# Editing a minibinder against nitrogen fixation protein NifU

The target is nitrogen fixation protein NifU from Mycoplasmatota, or possibly one domain of it.

Target sequence: MHFNPNQAREIIMKHYMQPNNRENLDPNQETKTYFSNTCSDKLDLQLYWDGEILKDAKFQGNGCAIFVASTDIFLSLIQNKTKTEITELAKLFNKFVNQEELSQTKINQLENLWVFYNVKTHLNRVACATLTSNTFINEK

Starting binder sequence: MIRERLEAAKRLLERLVREARERGVDVSYEEDREDFEMLFFEDGDYNEKNLRLALAFIRAFIEKYLLQ

The predicted pose of the binder on its target:
């Protein structure tokens, strides 16, 4: 993979400053709250399913720029996908941020999540980048 | 020079981090400090667009931690 740090910076800042999926939460909808074990991030998440297909996702919370941007990008990626597809994307993203070798076809499935390629150089940034996606791996 | 202005922005953020710590606010400000270094200094790219984004980051930091 050829990483472009200038393009990654611009995309991260866009999703940090103007997230598409950070909204006031619906008081009539269940909110799931998650905390990081390694950084101070807090995720409040509301998911709207039609059967197995995710139709909408909203989040709130407190956290760093990497947390906010990765959450917003991941939630945008998983719209209109099945629970199984979302779990596989989350697992793929974990491989990606740990810099495991992936085919270009697999990397392309991550869309804008490629911007987090270099977070591994700061170990606590991996936790921030994957907090939201990891909630879909252990979802019951 | 752009490099000098980016270094000044980094020093400003470090002062703002100390202020946030003294106020006892959310610990996320330290992770945002690390994010700032990663985003704006790790590759050594010193151009006008990066300076504008760094200043936007600092404004967001102030709004998030110091205006409450």
């Amino acid at each position: 993979m050829h990483f472009n740090p200038n393009q990654a910076r611009e995309i991260i800042m866009k999703h940090y400053m103007q997230p598409n999926n950070r909204e006031n939460l619906d008081p009539n909808q269940e909110t799931k709250t998650y905390f990081s074990n390694t950084c101070s991030d807090k995720l409040d998440l509301q998911l709207y399913w039609d059967g197995e297909i995710l139709k909408d996702a909203k989040f709130q919370g407190n956290g760093c720029a990497i947390f906010v941007a990765s959450t917003d990008i991941f939630l945008s990626l998983i719209q209109n996908k099945t629970k199984t597809e979302i779990t596989e994307l989350a697992k793929l993203f974990n491989k990606f941020v740990n810099q495991e070798e992936l085919s270009q076809t697999k990397i392309n499935q991550l869309e804008n999540l490629w911007v987090f390629y270099n977070v591994k150089t700061h170990l606590n940034r991996v936790a921030c980048a994957t907090l939201t996606s990891n909630t879909f791996i252990n979802e019951k | 020079m752009i490099r000098e202005r980016l270094e000044a922005a980094k020093r400003l953020l470090e002062r703002l981090v100390r202020e946030a710590r003294e106020r006892g606010v959310d610990v996320s400000y330290e992770e945002d400090r690390e994010d700032f270094e990663m985003l704006f200094f790790e590759d050594g790219d010193y151009n006008e667009k990066n300076l504008r984004l760094a200043l936007a980051f600092i404004r967001a930091f102030i709004e998030k931690y110091l205006l409450q």

Every structure and outcome here is a computer prediction, and none is a laboratory measurement.

## Variant 1

The binder edits are Glu31 to Leu, Glu34 to Arg, Lys49 to Arg and Phe57 to Tyr. Predicted affinity is far lower, with no reliable placement of the binder. In the parent sequence, Glu31 hydrogen-bonds to target Ser40 and Glu34 forms a salt bridge with target Arg125. Reversing that charge may cause repulsion, but no edit is isolated.

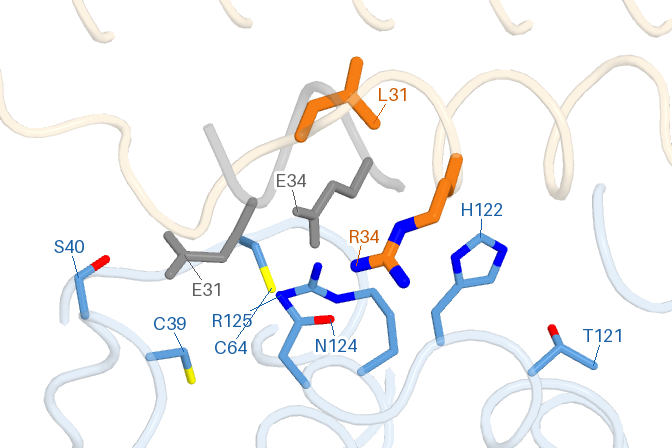
Glu31 to Leu and Glu34 to Arg, laid onto the earlier pose near target Ser40, Cys64 and Arg125, with old side chains gray, new ones orange and target residues blue. Only one of the repeated predictions is pictured each time, with dashes for its possible hydrogen bonds; the text goes by what most predictions agree on, which may be fewer bonds.

## Variant 2

Asp26 and Asp32 both become Glu, Glu42 becomes Gly and Ala60 becomes His. Predicted affinity is about the same, and the parent sequence stays. Position 32 loses target Cys64 and Ala65, and position 42 loses its hydrogen bond to target His122. The larger His60 reaches target Tyr16 as well as Met17, perhaps compensating.

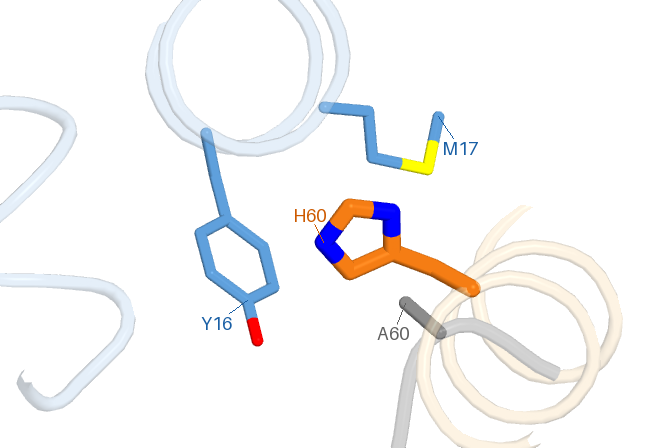
Ala60 to His beside target Tyr16 and Met17.

## Variant 3

Changing Asp32 to Asn, Met38 to Gln, Leu53 to Ile and Ala56 to Met brings a large predicted loss, and the binding geometry is uncertain. Met38 normally rests against target Ile66, Val119 and His122, a largely nonpolar patch that may suit a polar amide poorly. The other edits could equally be responsible.

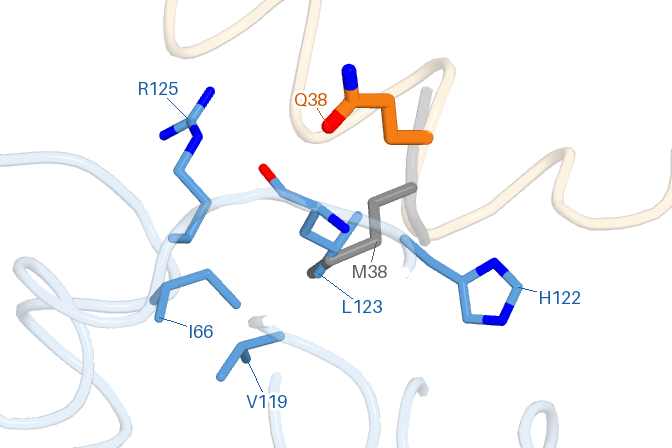
Met38 to Gln near target Ile66, Val119 and His122.

## Variant 4

The edits are Glu31 to Ala, Glu42 to Asp, Ala60 to Thr and Lys64 to Arg. Predicted affinity is higher, and this becomes the parent sequence. Ala31 gives up target Ser40 but keeps Cys64, and its backbone hydrogen-bonds to target Arg125. Asp42 retains target His122, Thr60 adds packing on target Tyr16, and Arg64 bonds to that tyrosine's backbone, though near the like charge of target Arg22. Closer packing may help, but the credit cannot be divided.

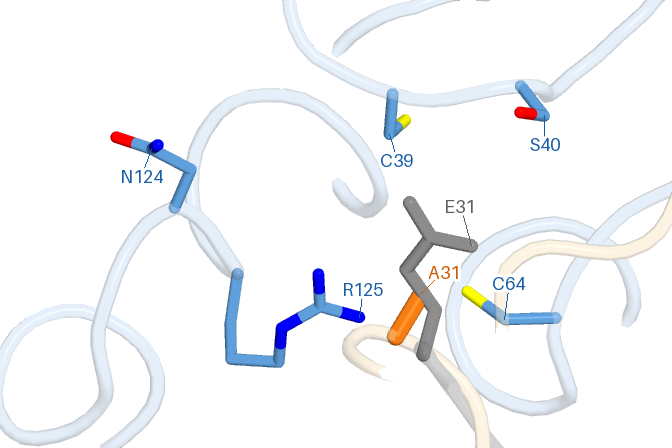
Glu31 to Ala near target Ser40, Cys64 and Arg125.

## Variant 5

Asp26 to Gly leaves predicted affinity essentially unchanged and is not kept. Either residue in this binder loop only grazes target Ser40 and Asn62, so there is apparently little to lose.

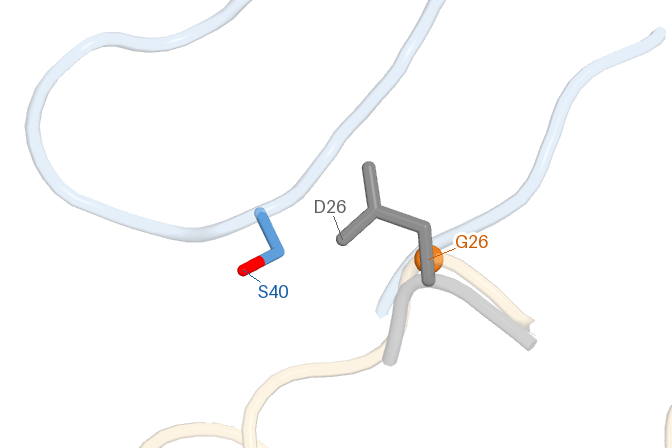
Asp26 to Gly beside target Ser40.

## Variant 6

Ser28 to Ala, Asp43 to Thr, Leu53 to Ala and Tyr65 to Lys together give a large predicted loss. Thr43 offers target Arg9 a hydrogen bond in place of a salt bridge, and Ala53 is too short for leucine's packing on target Arg9 and Met13. Lys65 also loses a bond to target Gly63. The weaker hold around the target's arginine is a plausible cause.

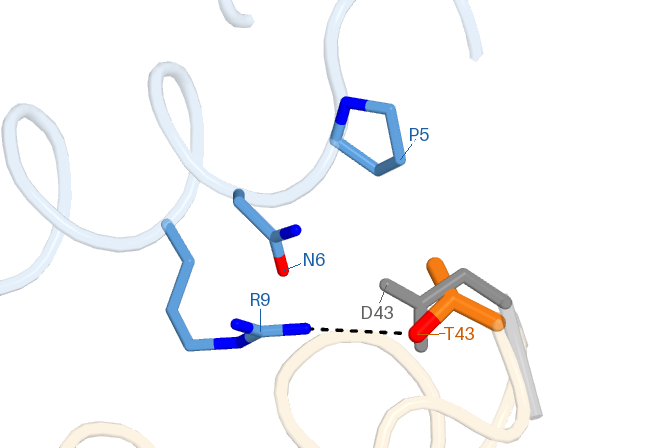
Asp43 to Thr near target Pro5, Asn6 and Arg9.

## Variant 7

With Leu53 to Ile alone, predicted affinity is far lower. This residue in the binder's third helix still meets target Met13 but leaves Arg9, which binder Leu39 also stops packing against. Isoleucine is as large and hydrophobic as leucine but branches nearer the backbone, so shape seems to matter. Both earlier variants lacking Leu53 fit this reading.

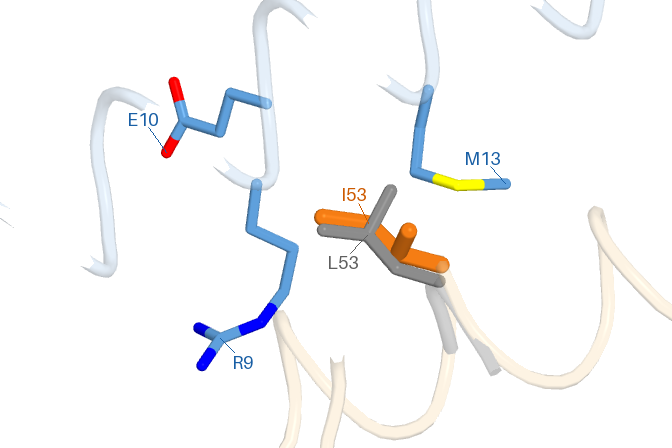
Leu53 to Ile near target Arg9, Glu10 and Met13.

## Variant 8

Asp32 to Gln produces a predicted gain and joins the parent sequence. Both side chains, in the binder's second helix, only brush target Cys64, so direct contacts do not explain it. Elsewhere, binder Glu30 picks up target Leu123 and Asn124, and binder Arg64 bonds to the backbone of target Met17, while a few packing contacts lapse. The binder may be settling slightly differently.

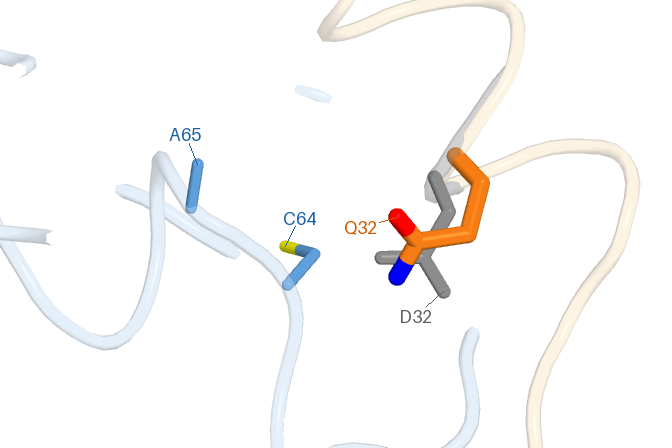
Asp32 to Gln beside target Cys64 and Ala65.

## Variant 9

Here Glu30 becomes Lys, Asp45 becomes Glu, Phe57 becomes Leu and Arg64 becomes His. Predicted affinity is lower. Lys30 largely disengages from target Leu123 and Asn124, and the smaller Leu57 keeps target Met13 and Tyr16 but misses Ala65. His64 trades two bonds to the target backbone for one to target Arg22, while packing on Tyr16. Which change matters is unresolved.

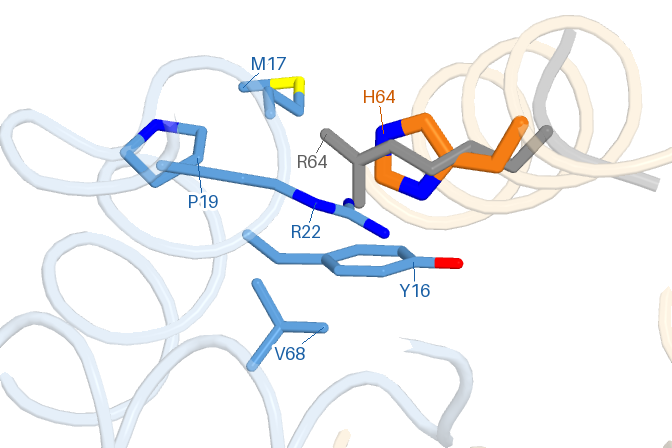
Arg64 to His near target Tyr16, Met17 and Arg22.

## Variant 10

Tyr65 to Ala makes no appreciable difference to predicted affinity, so the parent sequence stands. Removing the ring near the binder's end removes a hydrogen bond to the backbone of target Gly63, which therefore looks dispensable.

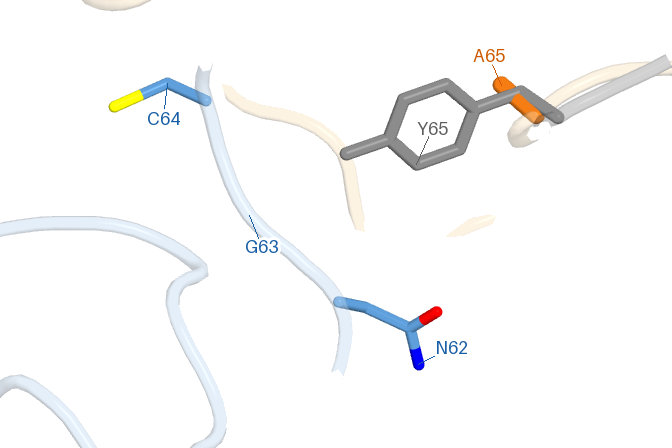
Tyr65 to Ala near target Asn62, Gly63 and Cys64.

## Variant 11

Glu30 to Asn, Glu34 to Thr, Asn50 to Glu and Phe57 to Leu lead to a large predicted loss. Glu50 makes a salt bridge with target Arg9, and Thr34 bonds to target Arg125 instead of His122. However, Asn30 loses target Leu123 and Asn124, Leu57 again misses target Ala65, and binder Asp35 lets go of target Ile66. A new charge pair apparently cannot offset the poorer fit.

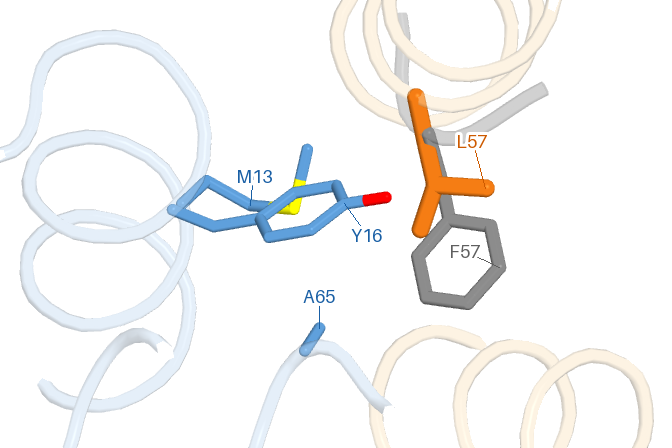
Phe57 to Leu near target Met13, Tyr16 and Ala65.

## Variant 12

The edits are Glu34 to Arg, Phe40 to Tyr, Lys49 to Phe and Ala56 to Gly. Predicted affinity falls sharply. Arg34 puts positive charge beside target Arg125, Tyr40 leaves target Arg9 and Met13, and Phe49 cannot keep the salt bridge to target Glu10. Glycine may also destabilize the binder's helix, so there are several possible causes.

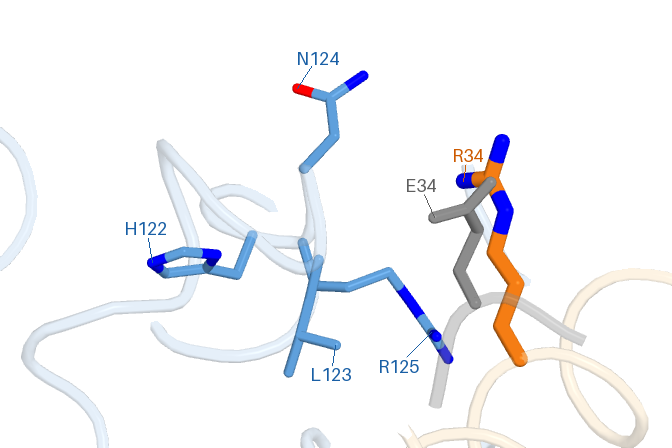
Glu34 to Arg near target His122, Leu123 and Arg125.

## Variant 13

Phe40 to His, by itself, causes a large predicted loss. Phenylalanine, at the end of the second helix, lies against target Arg9 and Met13, whereas histidine makes no lasting contact. Since tyrosine also loses these partners, the site seems to prefer a wholly nonpolar ring.

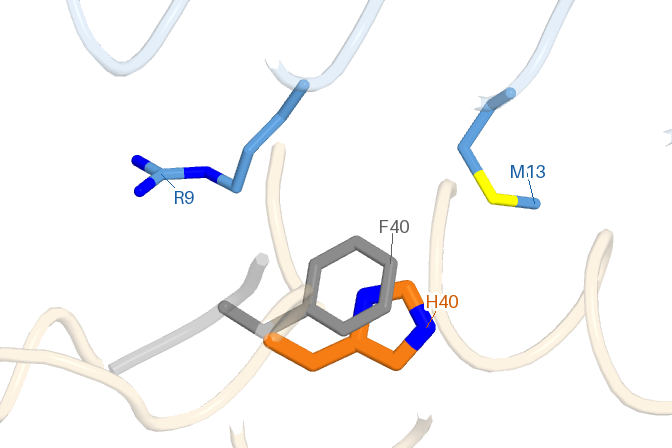
Phe40 to His beside target Arg9 and Met13.

## Variant 14

After Asp35 to Phe, predicted affinity is far lower and no dependable complex emerges. The aspartate hydrogen-bonds to the backbone of target Ala65 and Ile66 and pairs with target Arg125. Those backbone groups lie at the start of a target helix, where exposed amides typically welcome negative charge. A bulky ring can supply neither interaction, which probably explains the loss.

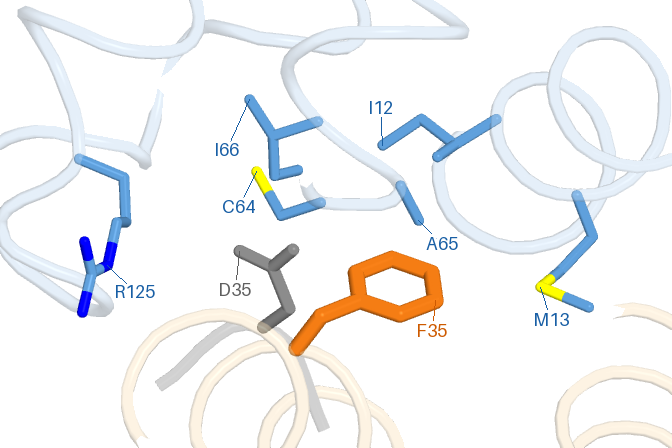
Asp35 to Phe near target Cys64, Ala65, Ile66 and Arg125.

## Variant 15

Asp26 to Gly, Asp35 to Glu, Glu37 to Asp and Phe57 to Trp yield a large predicted loss. Glu35 keeps the charge and the bond to target Ala65, yet loses target Ile66 and Arg125, suggesting that length matters too. Trp57 misses target Ala65, Gly26 drops a bond to target Ser40, and Asp37 loses a marginal contact, so position 35 may not be solely responsible.

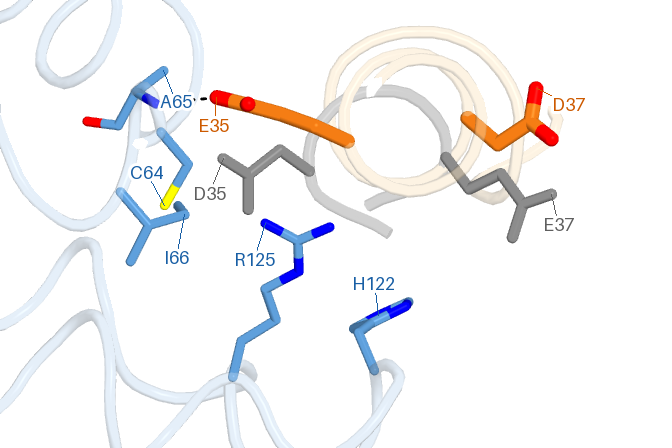
Asp35 to Glu and Glu37 to Asp near target Ala65, Ile66, His122 and Arg125.

## Variant 16

For Ser28 to Asn, predicted affinity holds roughly level, and the edit is not adopted. This loop residue goes from skimming target Ser40 to packing on target Cys39. Binder Glu30 loses target Leu123 and Asn124 at no evident net cost, so those contacts may be optional.

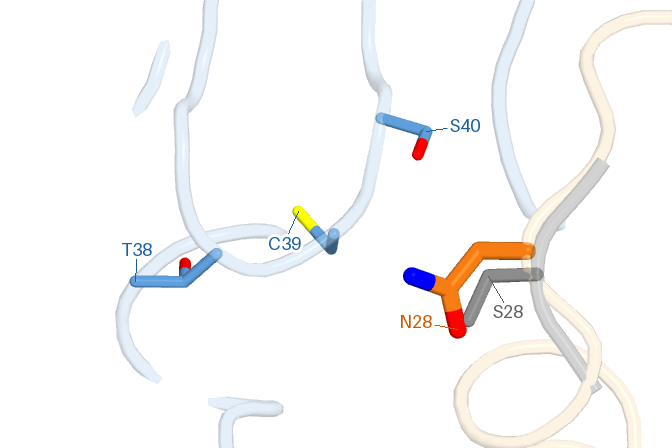
Ser28 to Asn near target Thr38, Cys39 and Ser40.

## Variant 17

Arg64 to Gly gives neither a predicted gain nor a loss, leaving the parent sequence in place. Bonds to the backbone of target Tyr16 and Met17 disappear, but so does the like charge beside target Arg22. The effects may cancel, or both may be small.

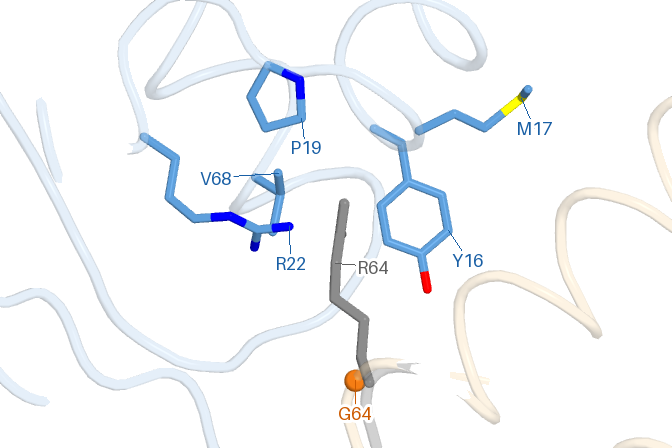
Arg64 to Gly near target Tyr16, Met17 and Arg22.

## Variant 18

Ala31 to Gln, Glu37 to Phe, Met38 to Phe and Ala56 to Tyr make predicted affinity much lower. Gln31 bonds to target Ser40 and Tyr56 packs on target Met17, while Phe37 finds no stable partner. Phe38 abandons target Ile66, Val119 and His122 for Leu123. A rigid ring may fit less well than flexible methionine, though this edit is not tested alone.

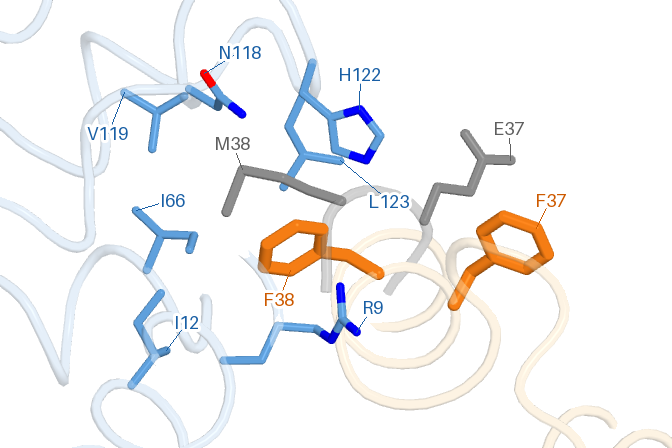
Met38 to Phe and Glu37 to Phe near target Ile66, Val119, His122 and Leu123.

## The final design

The best design is variant 8, which carries Ala31, Gln32, Asp42, Thr60 and Arg64. Its predicted affinity is far higher than the starting binder's, and its interface is modelled with confidence.

Final binder sequence: MIRERLEAAKRLLERLVREARERGVDVSYEAQREDFEMLFFDDGDYNEKNLRLALAFIRTFIERYLLQ

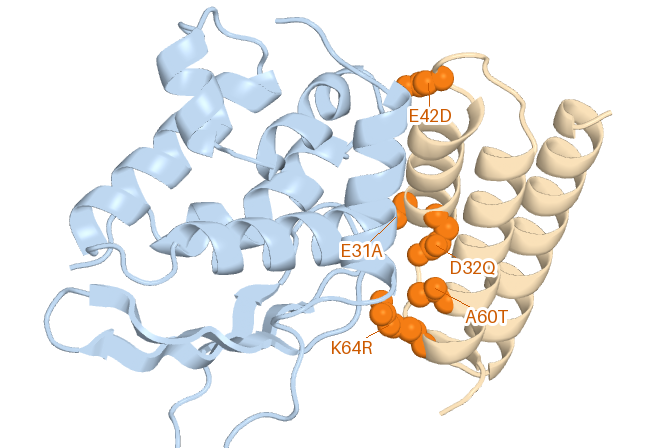
The final complex, with the target pale blue, the binder pale orange and side chains that differ from the start as orange spheres.

## What this target wants from a binder

The predictions most clearly favor three binder residues, each tested alone. Asp35 offers a short acidic side chain to the backbone of target Ala65 and Ile66 and to target Arg125. Phe40 and Leu53 provide closely fitted nonpolar surfaces for target Arg9 and Met13. Avoid bulk at 35, polar rings at 40 and branching near the backbone at 53.

Combined edits more tentatively favor keeping binder Met38 against target Ile66 and Val119, and binder Phe57 across target Met13, Tyr16 and Ala65. They also favor complementary charge: binder Asp43 by target Arg9, binder Lys49 by target Glu10, and no arginine at binder position 34 beside target Arg125.

Glutamine is favored over aspartate at binder position 32, while Ala31, Asp42 and Thr60 are supported only as part of a group. Binder positions 26, 28, 64 and 65 tolerate the single edits tried, so the predictions favor exploring these edges while preserving the fit at the center.